# Side-chain swaps in a nanobody against a Clostridium transglycosylase

Target, a Clostridium transglycosylase (possibly one domain): MKVYCDKCNKEFEINLLVEKVKGDVRRVYFKCPGCNTKYTSYYLNNKIEQRQLKMQKLMSNSAKLYVGSEKYLKNIEKLKNLTEENRVDMKRLKEMFGE

Starting nanobody, numbered sequentially along the chain: QVQLQESGGGLVQPGGSLRLSCAASGSISSINETGWYRQDPGKGRELVALIYSNGATNYAGSVKGRFTISRDNAKNTVYLEMSSLKPEDTAVYYCNAGSFLLNGGFEFFWGQGTQVTVSS

Structure prediction before any mutation:
Amino acid sequence: MKVYCDKCNKEFEINLLVEKVKGDVRRVYFKCPGCNTKYTSYYLNNKIEQRQLKMQKLMSNSAKLYVGSEKYLKNIEKLKNLTEENRVDMKRLKEMFGE
Amino acid sequence: QVQLQESGGGLVQPGGSLRLSCAASGSISSINETGWYRQDPGKGRELVALIYSNGATNYAGSVKGRFTISRDNAKNTVYLEMSSLKPEDTAVYYCNAGSFLLNGGFEFFWGQGTQVTVSS
């Protein structure tokens, strides 16, 4: 994905990087290759990552189902709920550890 | 925002071949799974072919041996090579991708569809 740096106006492709913050908390970020400005994308911890793995498995199981079937719709609802749980937890980590 | 754009549909005679393309653009950090689905008039969408993030594939029994799904990561494009086409393959073909976003979220994305018609 291409973006423009808001500091030096360089166009570049985003390459996500990960760094430790404290305990099991990690920061996902990218850098402008022109001016080296760091941009935080989101925060993770082990709980969030475990939910992402569960979401991946649920997605794989759902891909094989007839679209619109009862089981498909239940799985899509579960995916939406897990996504929201992670959004809330990521927001909380940003409030605790954001610069 | 993420967009999926299908192309390559058309009218072809039985026994013919077509190549469908699904190009992804937008704020995607990774594409986990991509599939081709098809929909007969008045019916729901059913899986035709699936390619997982690790490159493994899965096919509906009715197309196995005739269709091949592949991915070009450099172009963020997934292909469906269709050969030995039959009138029963006539449908609107949709691509779908499940992706984690740059903000850490997750979304399913559908294309607009491309018509494939197999008729004399």

All structures, and every judgment of whether binding rose, fell or held, were computed rather than measured.

## Trial 1: G98L/G104K

In the binder's CDR3, Gly98 grazed target Met59, and Gly104 grazed target Tyr42, Gln52 and Met90. Predicted affinity was far lower after the swaps. No reliable pose emerged; either site may have lacked room for a large side chain.

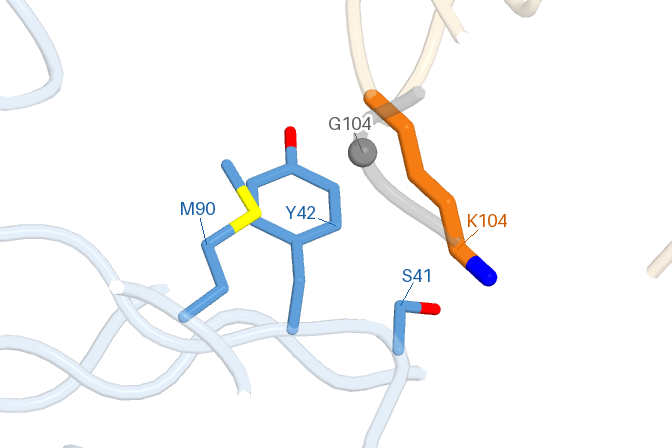
G104K near target Ser41, Tyr42 and Met90, with the old residue gray, the new orange and the target blue. In every panel, a dashed line is a polar contact in that particular model; the discussion ignores those that don't recur across predictions.

## Trial 2: N32F/E33P/F106D

CDR1 residues Asn32 and Glu33 rested on target Met59, with Glu33 also hydrogen-bonding to target Ser60. CDR3 Phe106 lay against target Met55, Met59 and Leu79. The swaps brought a large predicted loss and left the pose uncertain. Aspartate probably suited that oily patch poorly, and proline could not supply glutamate's hydrogen bond.

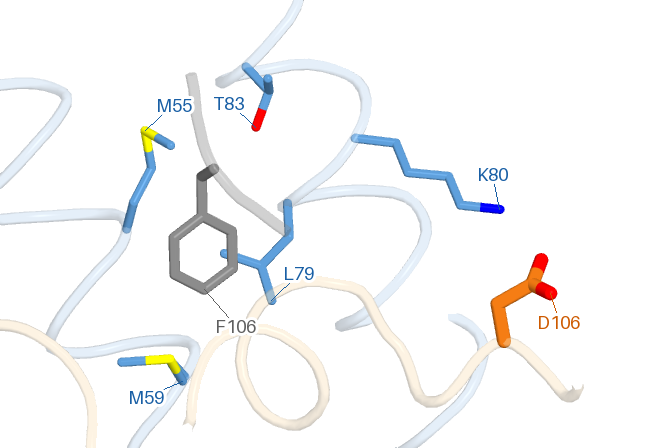
F106D overlaid on the earlier pose, near target Met55, Met59 and Leu79.

## Trial 3: S27L/G98S

CDR1 Ser27 skimmed target Met1, and binder Gly98 skimmed target Met59. The pair was predicted to be tolerated, and the working design stayed unchanged. Both contacts remained faint, Leu27 now reaching target Ile14, while binder Asn32 traded target Met59 for a hydrogen bond to Gln56. Position 98 apparently accommodated a small side chain.

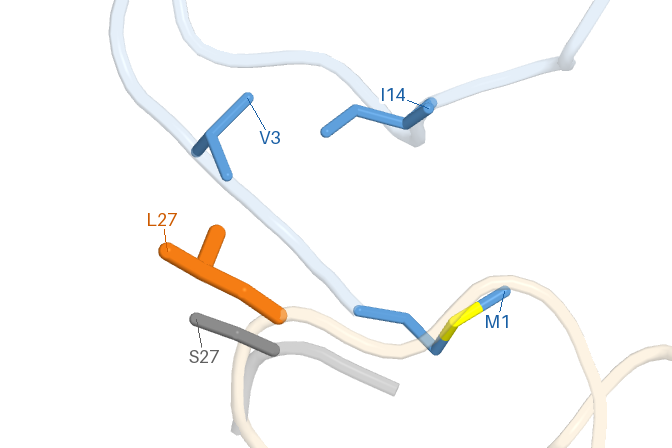
S27L near target Met1, Val3 and Ile14.

## Trial 4: L102F/N103P/F108E

In CDR3, Leu102 met target Met1, Ile14 and Leu16; Asn103 brushed target Ser41, Tyr42 and Met90; and Phe108 covered target Met59, Ile76 and Leu79. The variant came out behind in the prediction, without a dependable pose. Placing glutamate against hydrophobic residues was one plausible cost.

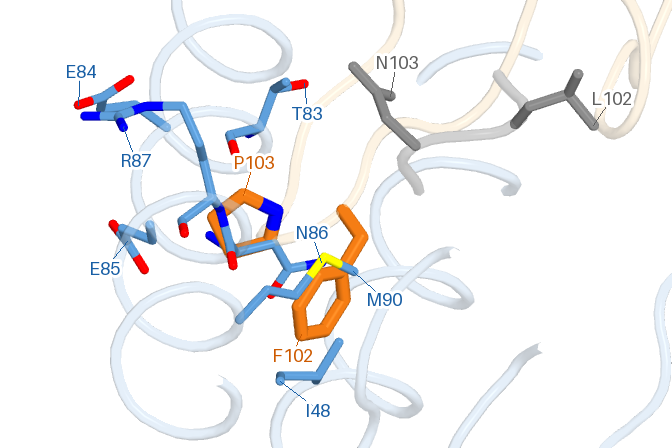
L102F/N103P overlaid on the earlier pose, near target Asn86, Arg87 and Met90.

## Trial 5: G26A/S29D/Y52H

The old residues made only glancing contacts: CDR1 Gly26 with target Met1, CDR1 Ser29 with target Leu16, and CDR2 Tyr52 with target Ser60 and Lys64. The swaps were computed to be unfavorable. The pose became uncertain, which such light contacts did not explain.

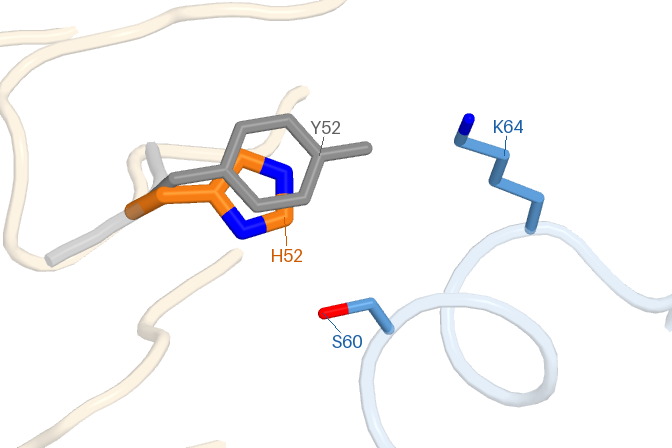
Y52H overlaid on the earlier pose, near target Ser60 and Lys64.

## Trial 6: Y52D/F100L

Binder Tyr52 skimmed target Ser60 and Lys64, while CDR3 Phe100 leaned on target Gln52 and Gln56. Predicted affinity was higher, and both swaps entered the working design.

Asp52 made no lasting contact, but Leu100 nestled against target Met55, Gln56 and Met59. Binder Gly104 gained a backbone hydrogen bond to target Asn86, and binder Leu102 exchanged target Met1 and Ile14 for Tyr42. The smaller leucine may have let CDR3 settle differently, although neither swap was tested alone.

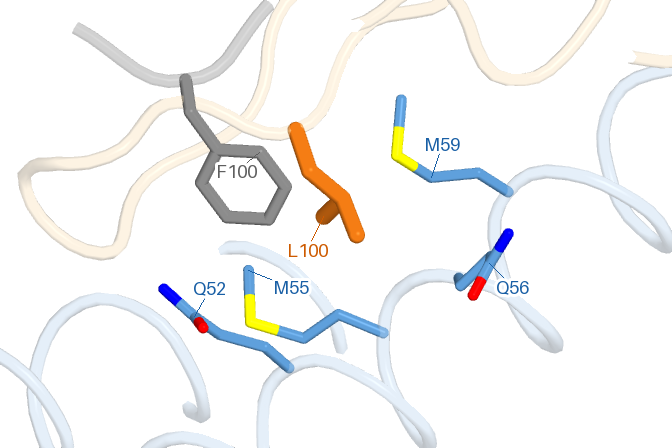
F100L among target Gln52, Met55, Gln56 and Met59.

## Trial 7: N32L/L100V/E107Y

Binder Asn32 now touched target Gln56, Leu100 occupied its methionine-lined site, and CDR3 Glu107 grazed target Met59. These swaps were predicted to be severely damaging. No trustworthy pose was obtained; the shorter valine may have fallen short of the methionines.

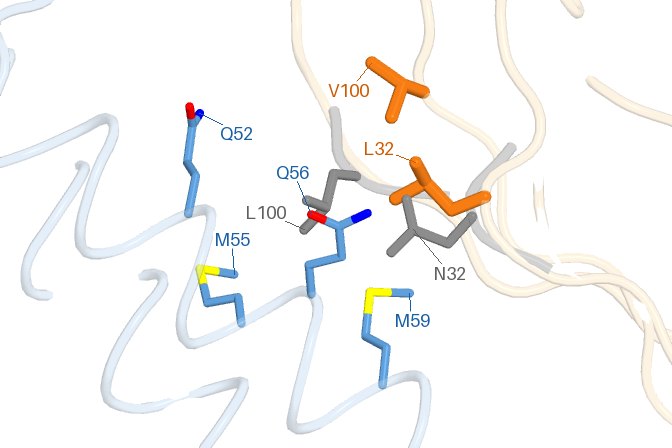
L100V/N32L overlaid on the earlier pose, near target Gln52, Met55, Gln56 and Met59.

## Trial 8: N32Q/L50D

Binder Asn32 lay on target Gln56, and CDR2 Leu50 on target Ala63 and Lys64. The result was a predicted loss. Gln32 moved to target Met59, Asp50 kept only target Ala63, and binder Leu100 left both methionines. A short, charged residue at 50 probably covered the target helix less well.

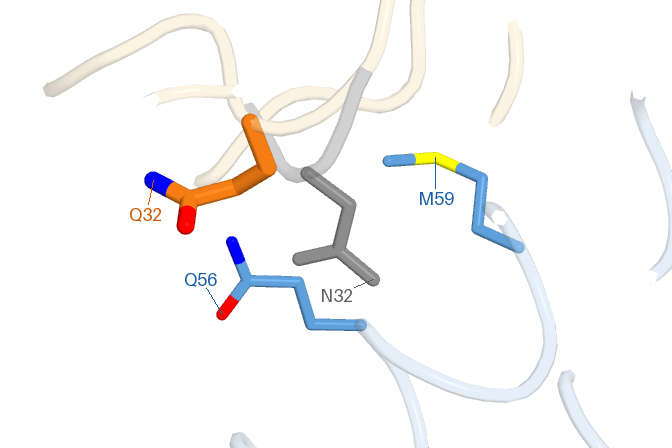
N32Q near target Gln56 and Met59, with the old binder overlaid on the new pose.

## Trial 9: S99T/F106L/E107I

CDR3 Ser99 and Glu107 brushed target Met59, while binder Phe106 spanned target Met55, Met59, Leu79 and Lys80. The variant fell far behind in the prediction and had no credible pose. Hydrophobicity alone may have been insufficient at 106, though the two β-branched replacements could also have strained the loop.

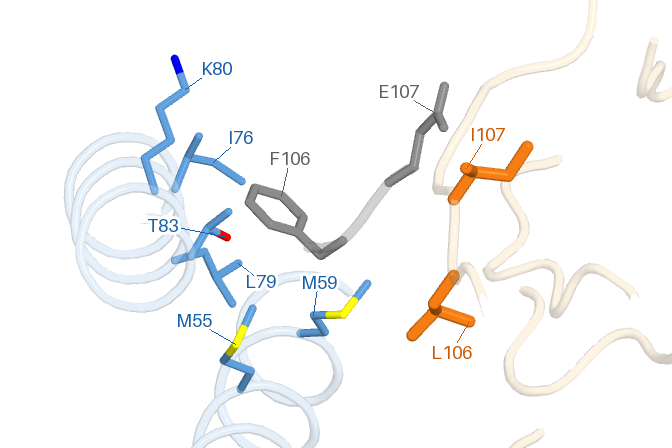
F106L/E107I overlaid on the earlier pose, near target Met55, Met59, Leu79 and Lys80.

## Trial 10: G104I/G105N/F106E

Binder Gly104 hydrogen-bonded through its backbone to target Asn86, Gly105 skimmed target Met55 and Thr83, and Phe106 filled its hydrophobic site. Predicted affinity was much lower, with the pose unresolved. Glycine permits turns that other residues resist, so the loop may have lost its shape along with its aromatic contact.

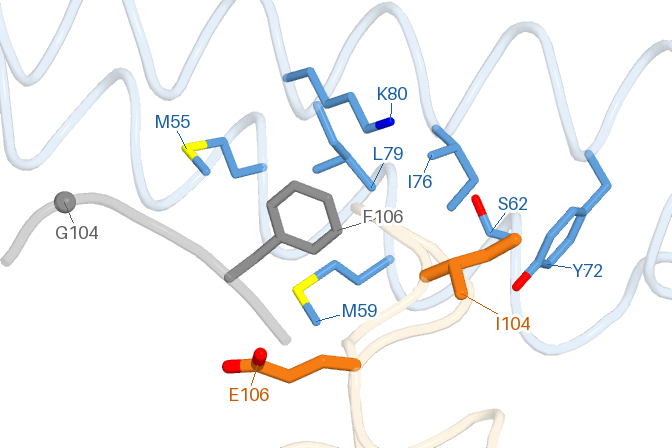
G104I/F106E overlaid on the earlier pose, near target Met55, Met59, Ile76 and Leu79.

## Trial 11: L102V/N103L

Binder Leu102 touched target Leu16 and Tyr42, bonding to the latter through its backbone; Asn103 grazed target Tyr42 and Met90. The pair was computed to be strongly unfavorable. No reliable pose remained. Valine may have been too short, or the loop may have needed asparagine to turn.

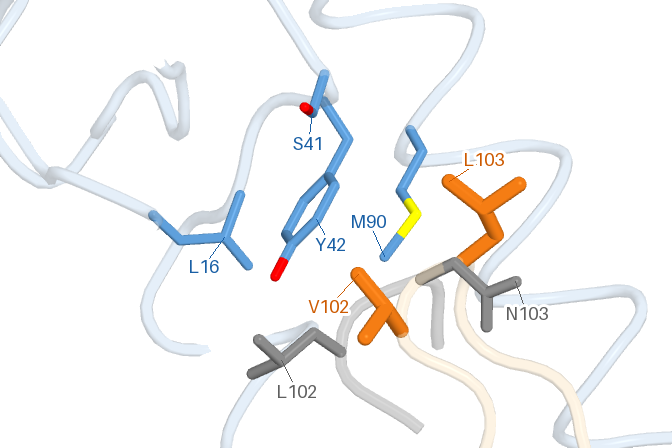
L102V/N103L near target Leu16, Tyr42 and Met90.

## Trial 12: G98L/G104P

Binder Gly98 lay lightly on target Met59, and Gly104 held its backbone bond to target Asn86. A large predicted loss followed, with no settled pose. As in trial 1, crowding at 98 and lost flexibility at 104 could not be separated.

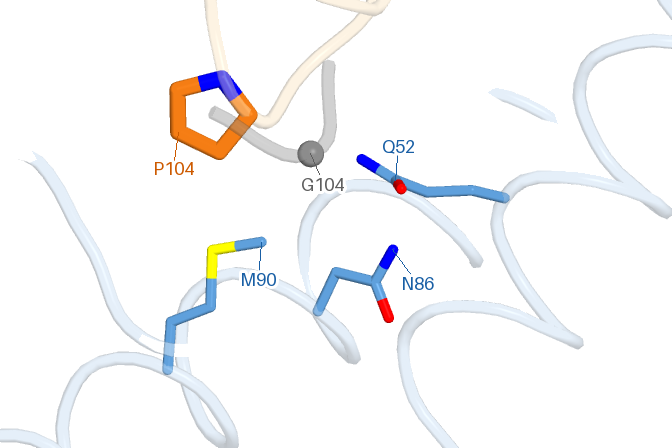
G104P near target Gln52, Asn86 and Met90.

## Trial 13: N32I/L50Y/N58V

Binder Asn32 rested on target Gln56, Leu50 covered target Ala63 and Lys64, and CDR2 Asn58 grazed that lysine. The swaps were predicted to be advantageous, and all were carried forward.

The pose shifted. Ile32 retained target Gln56, Tyr50 lay across target Ser60 and Ala63, and Val58 had no persistent contact. Binder Ser53 gained a hydrogen bond to target Gln56, while Leu100 left the methionines. A broad ring plausibly suited the small helix residues beneath it, although its contribution was not isolated.

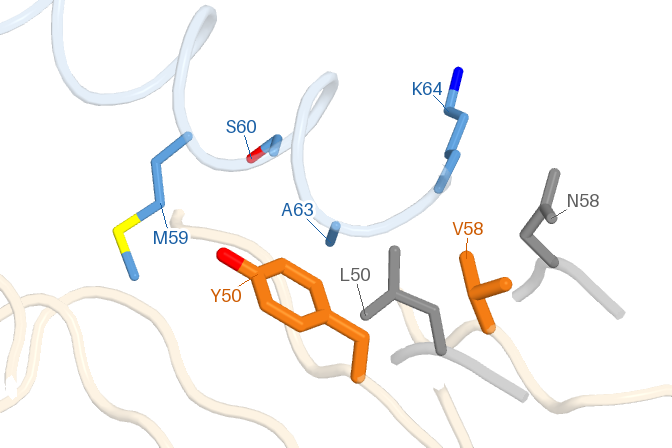
L50Y/N58V near target Met59, Ser60, Ala63 and Lys64.

## Trial 14: S29G/L100N

Binder Ser29 brushed target Leu16, and Leu100 now only grazed target Tyr42 and Gln52. The variant came out far behind in the prediction. Neither replacement held a contact, and binder Glu33, Ser53 and Phe106 lost interactions with target Gln56. The old residues may have supported the loops more than their contacts suggested.

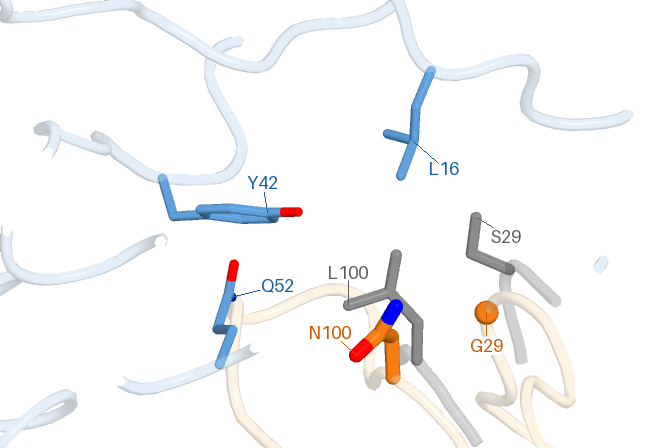
L100N/S29G near target Leu16, Tyr42 and Gln52.

## Trial 15: N96L/L102I

CDR3 Asn96 skimmed target Met59, while binder Leu102 sat against target Met1, Ile14 and Leu16. The pair gave a predicted gain and joined the working design.

Leu96 made no steady contact. Ile102 kept target Ile14 and Leu16 and formed a backbone hydrogen bond to Ser41, on a target strand. Isoleucine favors extended backbones and reaches further than valine, which may have helped, though an indirect effect of Leu96 remained possible.

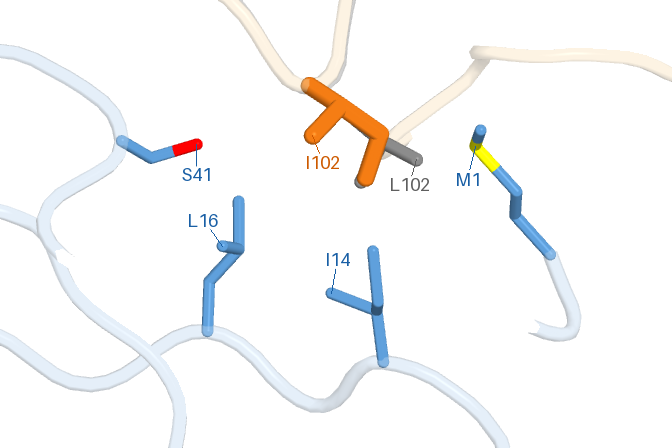
L102I near target Met1, Ile14, Leu16 and Ser41.

## Trial 16: S27L/E33L

Binder Ser27 grazed target Met1; Glu33 lay on target Met59 and hydrogen-bonded to the backbone of Ser60. Predicted affinity dropped sharply.

Leu27 pressed against target Met1, and Leu33 against target Met59, Ser60 and Ala63, but the hydrogen bonds from binder positions 33 and 102 disappeared. Since S27L had been tolerated in trial 3, losing glutamate was the likelier cause, despite the added hydrophobic contact.

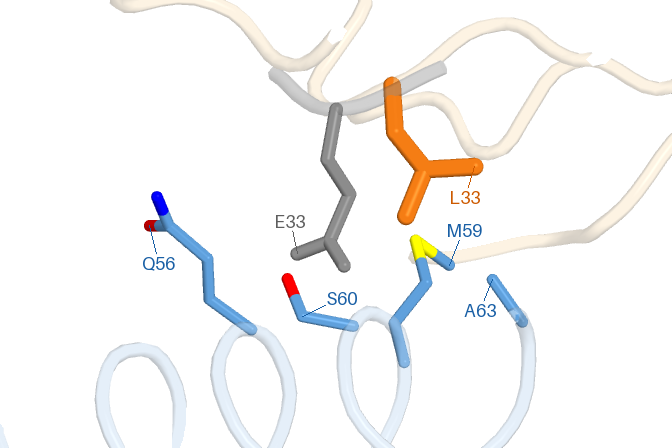
E33L near target Gln56, Met59, Ser60 and Ala63.

## Trial 17: S27L/D52Y

Binder Ser27 and Asp52 lightly touched target Met1 and Ser60, respectively. The swaps were computed to be unfavorable, and the working design was retained. Leu27 again met target Met1, and the restored Tyr52 lay on target Ser60 and Ala63. These contacts did not explain the loss, though Tyr52 may have competed with binder Tyr50 for that surface.

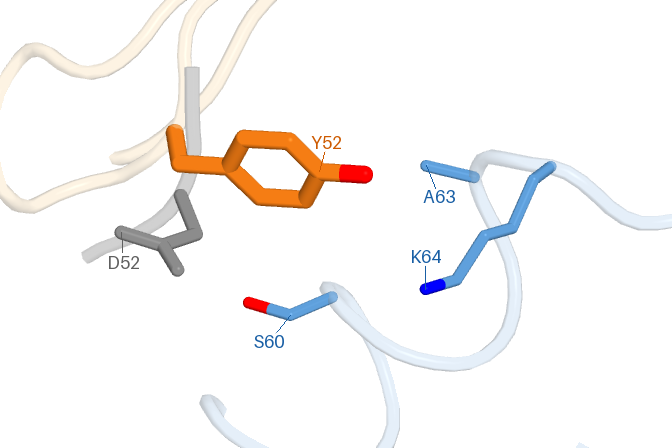
D52Y near target Ser60, Ala63 and Lys64.

## What the predictions favored

The best design came from trial 15 and carried N32I/L50Y/Y52D/N58V/N96L/F100L/L102I. Its predicted affinity was far higher than at the start, with moderate confidence in the modelled interface.

Final sequence: QVQLQESGGGLVQPGGSLRLSCAASGSISSIIETGWYRQDPGKGRELVAYIDSNGATVYAGSVKGRFTISRDNAKNTVYLEMSSLKPEDTAVYYCLAGSLLINGGFEFFWGQGTQVTVSS

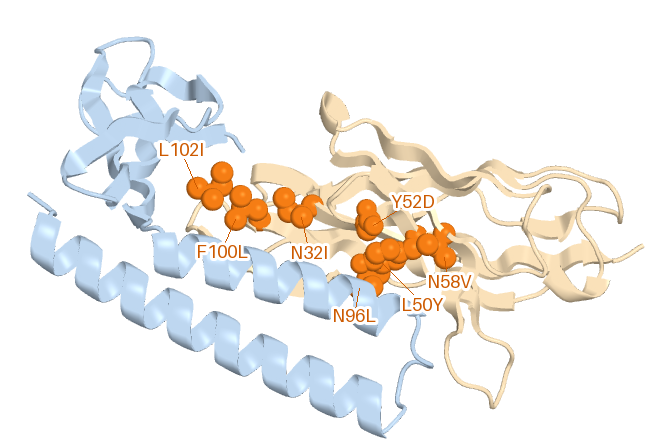
The final complex, with the target pale blue, the binder pale orange and the changed side chains as orange spheres.

The predictions favored aromatic cover for the target's hydrophobic helical face: binder Phe106 on target Met55, Gln56 and Met59, and Phe108 on target Met59, Ile76 and Leu79. Alongside, they favored binder Tyr50 over target Ser60 and Ala63, Ile32 and Ser53 against target Gln56, and a hydrogen-bonding Glu33. Binder position 102 was best served by a medium-sized aliphatic side chain against target Ile14 and Leu16, with its backbone bonded to target Ser41. Framework residues Tyr37, Arg45, Glu46, Leu47 and Trp110, never varied, held target Ala63, Lys64, Tyr66 and Val67.

Because swaps came in groups, the cautions remained inferences. The predictions argued against acidic residues at binder positions 50, 106 and 108, bulk at 98, and replacing Glu33, Gly104 or Phe106. They also favored keeping Asp52 and Leu100, although neither contacted the target substantially in the final model.